The binder covers a largely helical face of an HPr domain-containing protein from Paenibacillus. On this surface, a hydrophobic patch of leucine, methionine and alanine lies beside a more polar helix bearing arginines, serines and a glutamine, with loops around the edges. The binder is a 94-residue minibinder that meets this face mainly through its second and third helices. Every structure and every effect on binding described here is computed, not measured.

Target sequence: MERLTIAVHVPLGFHARPVSRWVSLAQTFQSHITVTFRDKTVDGKSALGLMALAVPGGAELEVCASGPDEQEALAALAGLASRSFST

Starting binder sequence: SKVSAKNLSSSEIKKIAVSYAERKRKEGKVSDDFADFLLNVARDIEKLEKEGKSTSIKKLARLLRFNLKHEPGSGRLFAEKIQKLEKGESADFN

Computed backbone of the complex, before any changes:
Amino acid sequence: MERLTIAVHVPLGFHARPVSRWVSLAQTFQSHITVTFRDKTVDGKSALGLMALAVPGGAELEVCASGPDEQEALAALAGLASRSFST
Amino acid sequence: SKVSAKNLSSSEIKKIAVSYAERKRKEGKVSDDFADFLLNVARDIEKLEKEGKSTSIKKLARLLRFNLKHEPGSGRLFAEKIQKLEKGESADFN
């Protein structure tokens, strides 16, 4: 299991575009992924779960990955977030 | 396509989301990101159905309103139409 804090550097927060790109990327990994914000933990491969977190811009997420590709999953998600969820 | 609130279920919302995403993307009226967002929401609803669960329409409408409030055009309209259904009104998803 690996853990990383990932900052959401988008002014409008974790809205539809960041959520969609996050989920599409997360689903390519075999590892189980969880996202925690303000004591709520959701499946990191679930759009409904991520929407329910209501993450504002500038917030930080605790992301955990557990599985055969856990380090690659966290690196990819951190990279996506560092690009402000752009390509 | 006009939708009535009578007997509305998360399964019907799933079907509406898929149809809207595919049609509006093909028409060039929503971005690929928005269409993929709706398809991901539909995938989650389908997963819950396979687990014998459902999502409340009120909760789903609230999540969509919050997450789509800054979307332009046909994207924001989708959330507003789902909100109408949740309030017991009819809505047209053309």

Each mutant changes a single binder residue and is compared with the parent, meaning the best design so far. The parent is replaced only when a mutant is predicted to beat it.

Would the Leu63 to Ile mutant outcompete the parent for the target? Plausibly not; they are predicted to be evenly matched, and the parent stays. In the binder's third helix, Leu63 rests against target Met51 and Ala52, whereas isoleucine meets target Leu48 and Met51. Binder Phe37 also gains contact with target Ala47 and loses a backbone hydrogen bond to target Ser20. These exchanges seem to balance.

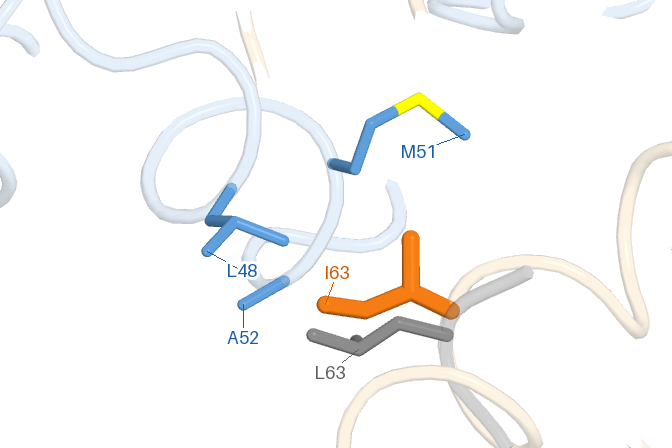
Leu63 to Ile, with the old side chain in gray, the new one in orange, and target Leu48, Met51 and Ala52 in blue. Only one of the repeated predictions is pictured each time, with dashes for its possible hydrogen bonds; the discussion ignores those that don't recur across predictions.

Tighter or looser binding after Phe66 to Trp? Neither, really, in the prediction. Phe66, in the third helix, lies against target Ala54. Tryptophan instead reaches target Leu12 and His15 and hydrogen-bonds to the Leu12 backbone. Some packing appears elsewhere too, but binder Asn67 lets go of target Met51. New contacts need not bring a net gain when old ones are given up.

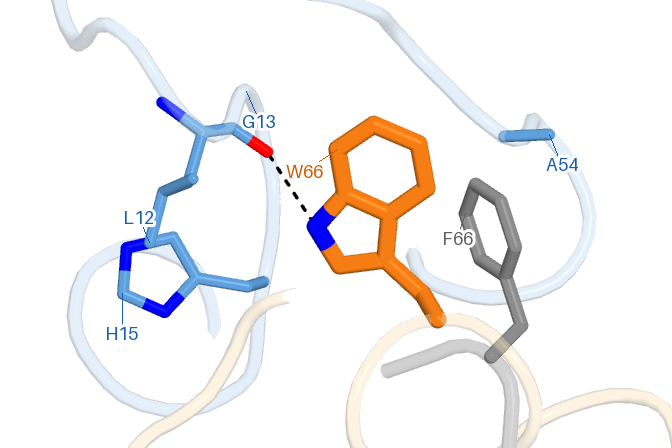
Phe66 to Trp, shown with target Leu12, Gly13, His15 and Ala54.

Would swapping the parent for the Phe37 to Val mutant improve our binder? Yes, a predicted improvement, and this mutant becomes the parent. From the second helix, Phe37 contacts target Ala16, Val19 and Met51. Valine sits against target Ala16, Arg17 and Ser20, keeping the backbone hydrogen bond to Ser20. Binder Asn40 gains hydrogen bonds to target Ser20 and Ser24, and binder Leu60 reaches target Leu48. The smaller side chain may let its neighbours settle closer.

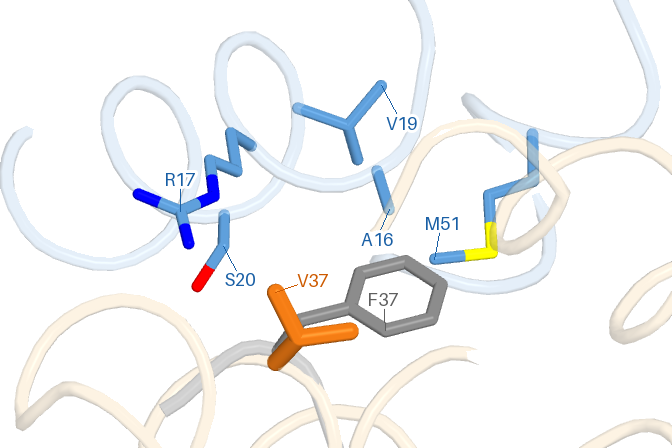
Phe37 to Val, shown with target Ala16, Arg17, Val19, Ser20 and Met51.

How would you describe the impact of Asp44 to Ile on binding? Strongly negative, the prediction suggests. Asp44, in the second helix, hydrogen-bonds to target Ser46 and to the backbone of target Ala47 and Leu48. These backbone groups begin a helix, where exposed amides welcome a carboxylate. Isoleucine touches target Leu48 and Met51, but its side chain cannot accept hydrogen bonds. The binder shifts, and its Asp33 loses a salt bridge to target Arg21, suggesting that Asp44 anchors the whole arrangement.

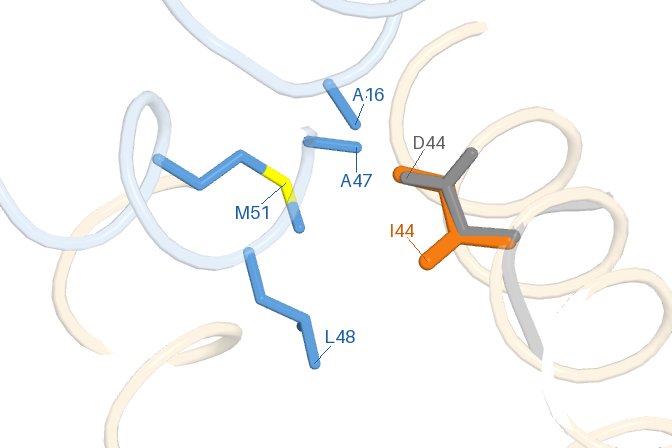
Asp44 to Ile, with the old binder laid onto the new pose, beside target Ala16, Ala47, Leu48 and Met51.

Would the Asp36 to Leu mutant outcompete the parent? Plausibly not; their predicted binding is much the same, so Asp36 stays. This second-helix residue only grazes target Ser20, and leucine only grazes target Ser20 and Ser24. With so little contact, even trading a charge for a hydrocarbon appears to matter little here.

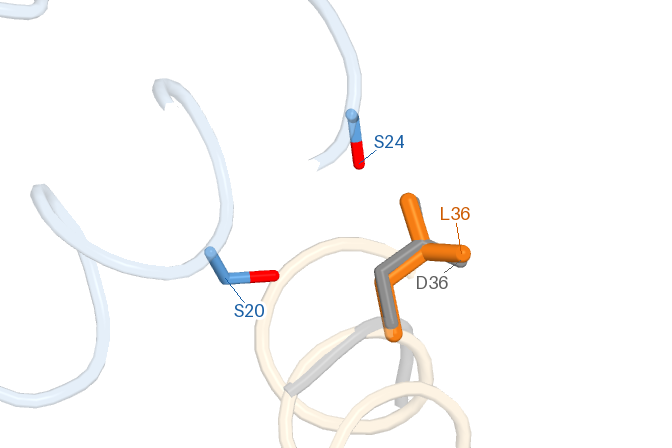
Asp36 to Leu, shown with target Ser20 and Ser24.

Tighter or looser binding after binder Arg43 to Glu? Looser, as modelled. The long arginine reaches from the second helix to lie against target Gln27, which glutamate scarcely meets. Next door, binder Asp44 loses its hydrogen bonds to the backbone of target Ala47 and Leu48. The shorter reach, the reversed charge or both could be responsible.

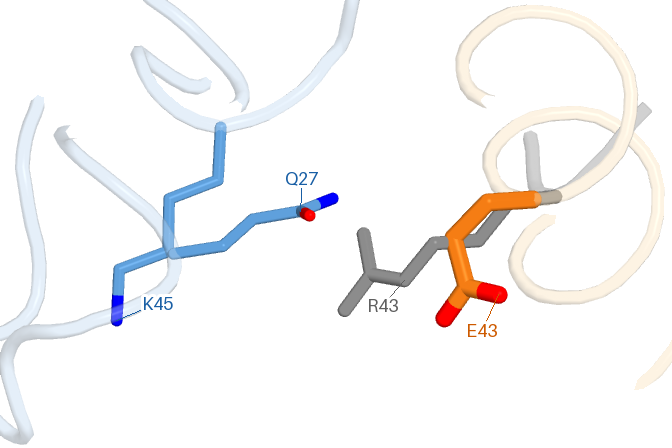
Arg43 to Glu, shown with target Gln27 and Lys45.

Would swapping the parent for the Leu63 to Lys mutant improve our binder? No, a large setback is predicted. In this parent, Leu63 presses against target Ala52, while lysine makes only glancing contact with target Leu48 and Ala52. A charged group is costly to strip of water, and this hydrophobic patch probably offers it nothing in return.

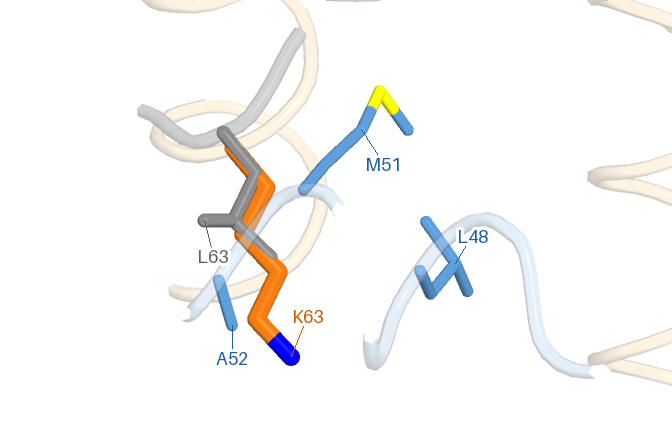
Leu63 to Lys, shown with target Leu48, Met51 and Ala52.

How would you describe the impact of Leu68 to Ser? Very negative for predicted binding. Leu68, in the third helix, merely brushes target Ala16, and serine has no lasting target contact. Yet binder Asp33 trades its salt bridge with target Arg17 for simple packing, and binder Val37 and Asn40 lose their hydrogen bonds to target Ser20. The leucine may help hold the binder's helices in position.

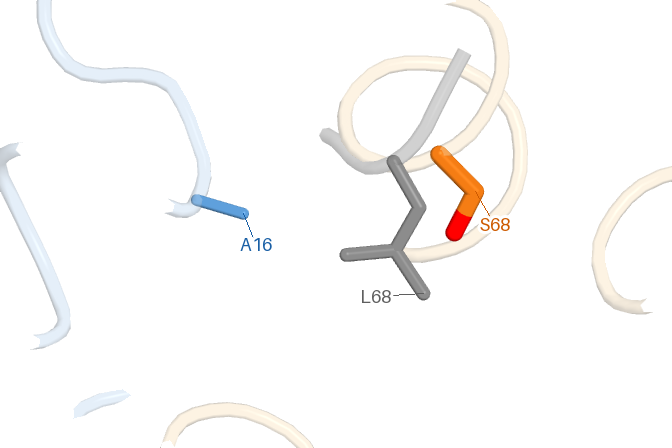
Leu68 to Ser, shown with target Ala16.

Would the Glu71 to Met mutant outcompete the parent? No, it is predicted to lose. From the loop after the third helix, Glu71 forms a salt bridge with target Arg17. Methionine has similar reach but no charge, and settles against target Ala16 instead. Binder Asp33 and Asn67 pick up some packing, apparently too little to replace the charge pair.

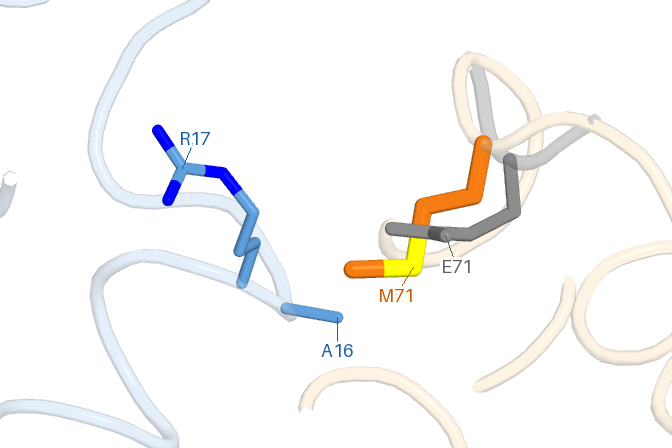
Glu71 to Met, shown with target Ala16 and Arg17.

Tighter or looser binding after Asn67 to Tyr? Much looser, by prediction. Asn67, in the third helix, touches target Met51. Tyrosine keeps that contact, adds target Phe14 and His15, and hydrogen-bonds to the backbone of target Met51 and Ala54. However, binder Val37 and Asn40 lose their hydrogen bonds to the target helix carrying Ser20 and Ser24. The large ring may win local contacts at the expense of the overall fit.

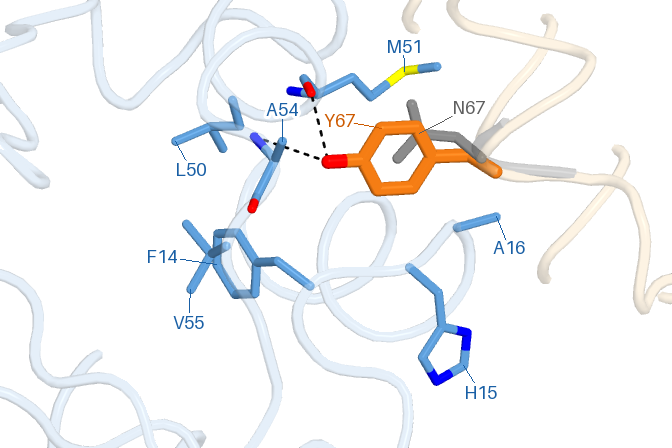
Asn67 to Tyr, shown with target Phe14, His15, Ala16, Leu50, Met51, Ala54 and Val55.

Would swapping the parent for the Ser31 to Glu mutant improve our binder? No, a predicted setback. Ser31, in the loop before the second helix, lightly touches target Arg17. Glutamate could in principle pair with that arginine, but makes no stable target contact. Packing increases around target Ala16 and Arg17, while binder Leu60 leaves target Leu48. These mixed changes do not clearly explain the result.

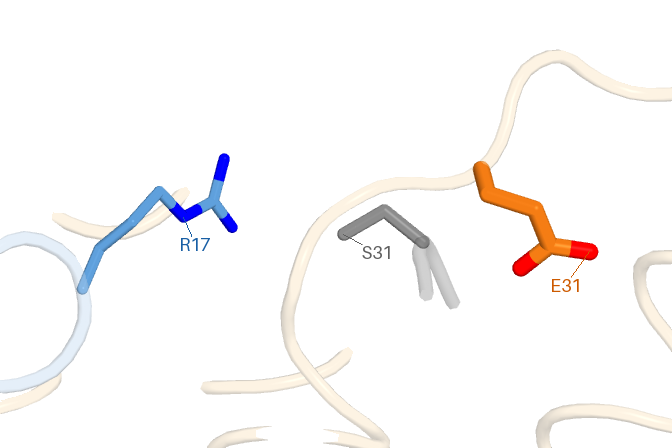
Ser31 to Glu, shown with target Arg17.

How would you describe the impact of Phe34 to Glu on binding? Most likely negative, going by the prediction. Phe34, early in the second helix, just skims target Arg17, and glutamate finds no steady partner on the target. Binder Arg43 gains a hydrogen bond to the backbone of target Lys45, but those to target Ser20 and Ser24 disappear. A charge here may disturb the hydrophobic packing that positions the helix.

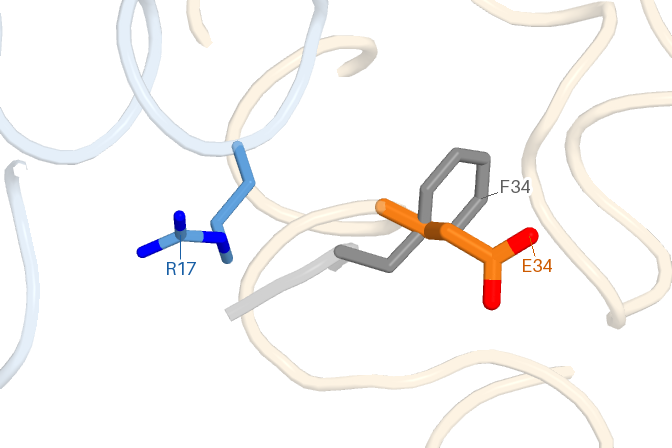
Phe34 to Glu, shown with target Arg17.

Would the Arg43 to Asp mutant outcompete the parent? No, it is expected to lose by a wide margin. Arginine's contact with target Gln27 vanishes, and aspartate establishes nothing in its place. Both acids thus fare poorly here, the shorter one more so. Lost reach may combine with repulsion from nearby acids, such as binder Asp44 or the target's own Asp43.

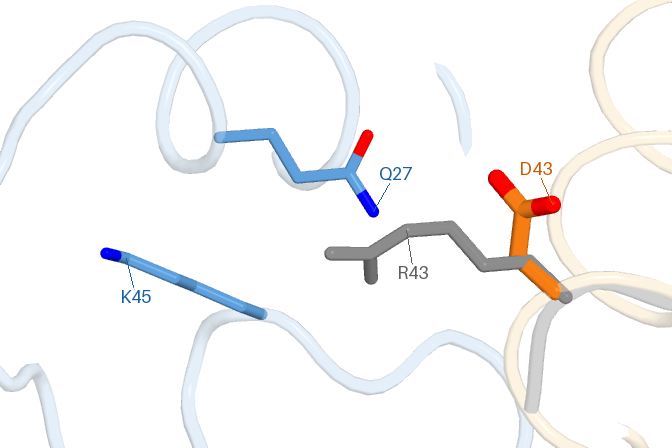
Binder Arg43 to Asp, shown with target Gln27 and Lys45.

Tighter or looser binding after Val41 to Glu? Far looser is the prediction. Val41, in the second helix, sits against target Leu48. The mutant cannot be placed reliably on the target, so its contacts cannot be read. A likely cause is that the mutation forces a charge into a hydrophobic part of the interface.

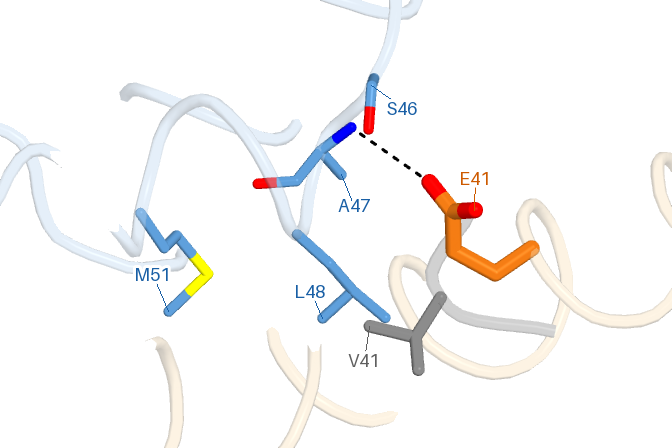
Val41 to Glu, shown with target Ser46, Ala47, Leu48 and Met51.

Would swapping the present parent for its Leu63 to Ile mutant improve our binder? Yes, an improvement is predicted, and Ile63 joins Val37 in the new parent. Leucine here contacts only target Ala52, while isoleucine spans target Leu48, Met51 and Ala52. Binder Val37 now meets target Met51 and binder Asn40 hydrogen-bonds to target Gln27, though both give up hydrogen bonds to target Ser20. The same mutation is neutral alongside Phe37, so its value seems to depend on the room left at position 37.

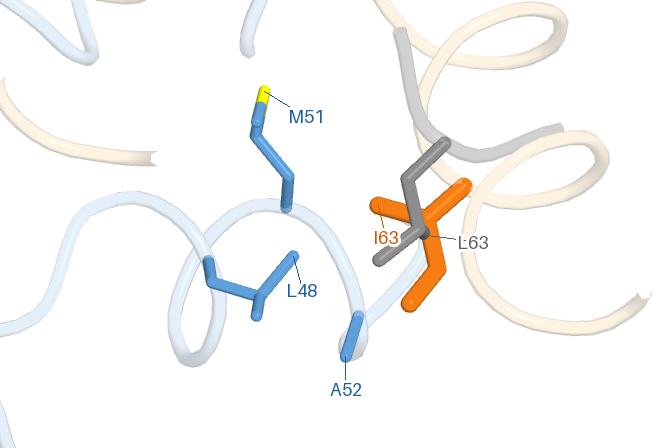
Leu63 to Ile, shown with target Leu48, Met51 and Ala52.

How would you describe the impact of Leu64 to Asn on binding? Severely negative, as computed. Leu64, in the third helix, has only marginal contact with target Met51, yet with asparagine no dependable bound arrangement emerges. Direct contact does not explain so large an effect. The leucine may support the binder's hydrophobic core, a role that a polar amide would fill poorly.

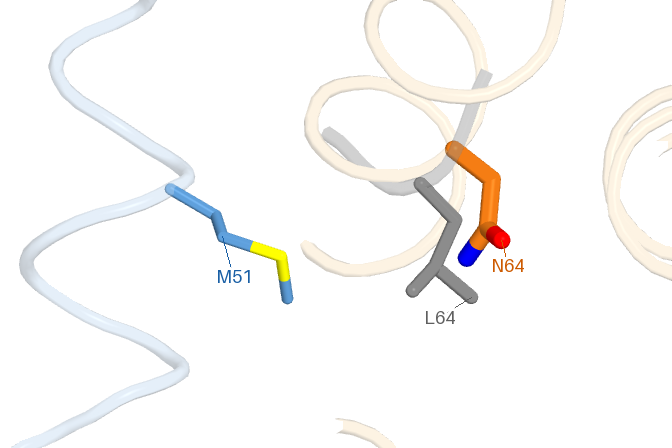
Leu64 to Asn, shown with target Met51.

Would the Ile63 to Trp mutant outcompete the parent? No, it is predicted to fall far behind. Tryptophan retains contact with target Leu48 and Met51 but misses target Ala52. Binder Leu60 also parts from target Leu48, and binder Asn40 loses its hydrogen bond to target Gln27. Being hydrophobic is apparently not enough here, as the ring is probably too bulky for a close fit.

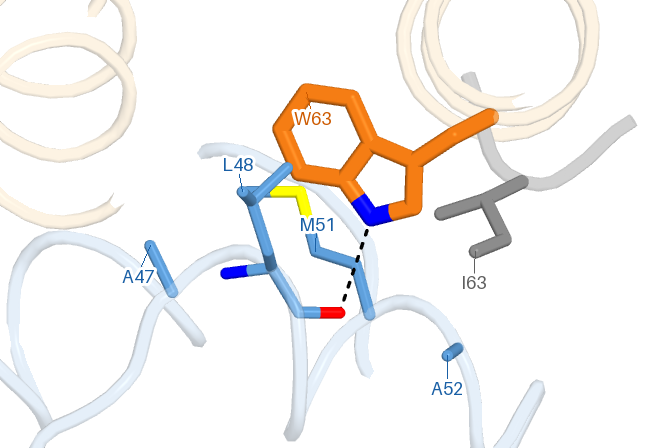
Ile63 to Trp, shown with target Ala47, Leu48, Met51 and Ala52.

Tighter or looser binding after Phe34 to Ile? Tighter, as predicted, and Ile34 is carried forward. In this parent Phe34 leans on target Ala16, whereas isoleucine only brushes target Ala16 and Arg17. The gains lie elsewhere: target Arg17 acquires a hydrogen bond with binder Ser31 and a salt bridge with binder Glu71, and the backbones of binder Asn67 and target Ala16 hydrogen-bond. Although binder Val37 leaves Ala16, a smaller hydrophobic residue at 34 may let these polar groups approach.

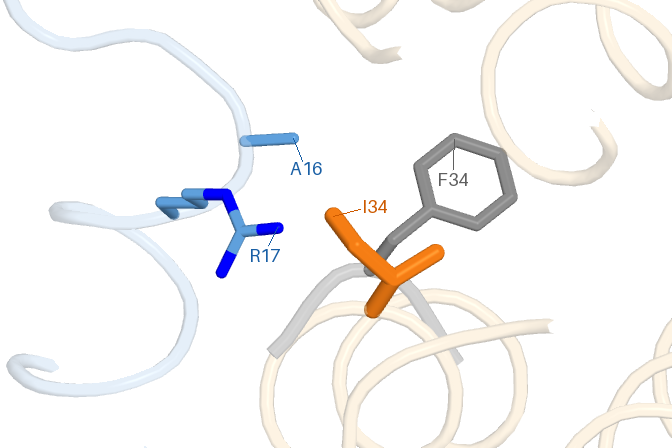
Phe34 to Ile, shown with target Ala16 and Arg17.

Would swapping the parent for the His70 to Ile mutant improve our binder? No, it is predicted to be a lateral change, so His70 stays. This loop residue rests on target Leu12, and isoleucine keeps that contact while adding target His15. Extra packing at the rim seems to be worth little.

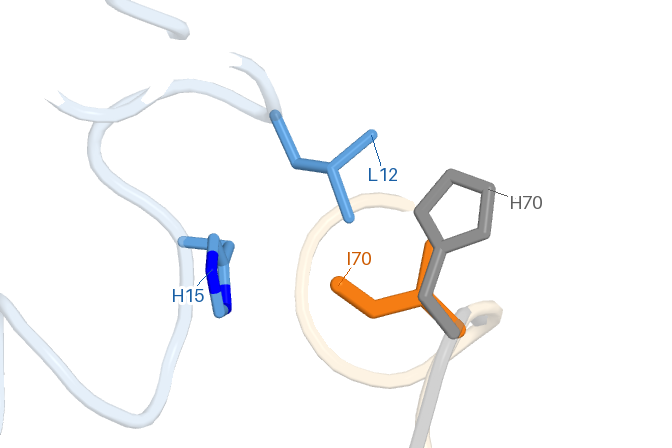
His70 to Ile, shown with target Leu12 and His15.

The best design overall combines Phe37 to Val, Leu63 to Ile and Phe34 to Ile. It is predicted to bind far better than the starting binder, and its interface is modelled with confidence.

Final binder sequence: SKVSAKNLSSSEIKKIAVSYAERKRKEGKVSDDIADVLLNVARDIEKLEKEGKSTSIKKLARILRFNLKHEPGSGRLFAEKIQKLEKGESADFN

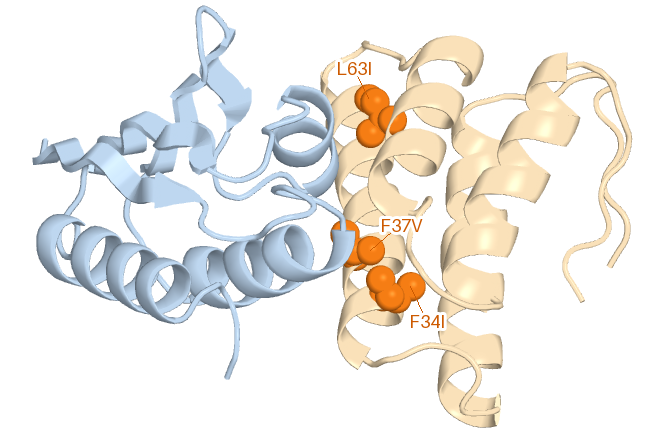
The whole final complex, with the target in pale blue, the binder in pale orange, and side chains that differ from the start as orange spheres.

Against this target, the predictions favor compact hydrophobic side chains over the patch of Leu48, Met51 and Ala52. Binder Val37, Val41, Leu60 and Ile63 provide them, with isoleucine at 63 preferred once valine occupies 37. Binder Ile34, Leu64 and Leu68 are also best kept hydrophobic, probably because they support the binding surface.

Around that patch, the predictions favor well-placed polar groups. Binder Asp44 accepts hydrogen bonds at the start of the target helix bearing Ala47 and Leu48. Binder Ser31, Asp33 and Glu71 engage target Arg17, with Asp33 also pairing with target Arg21. Binder Asn40 meets target Gln27, and binder Lys47 pairs with target Asp43. The binder does better with a long, basic arginine than an acid at 43, and with a small asparagine than a tyrosine at 67.

In the binder, the predictions argue against aromatic bulk at 34, 37, 63 and 67, charges like those tried at 34, 41 and 63, small polar residues at 64 and 68, acids at 31 and 43, and hydrophobic replacements for Asp44 or Glu71. Positions 36, 66 and 70 tolerate the substitutions tried, with no predicted gain.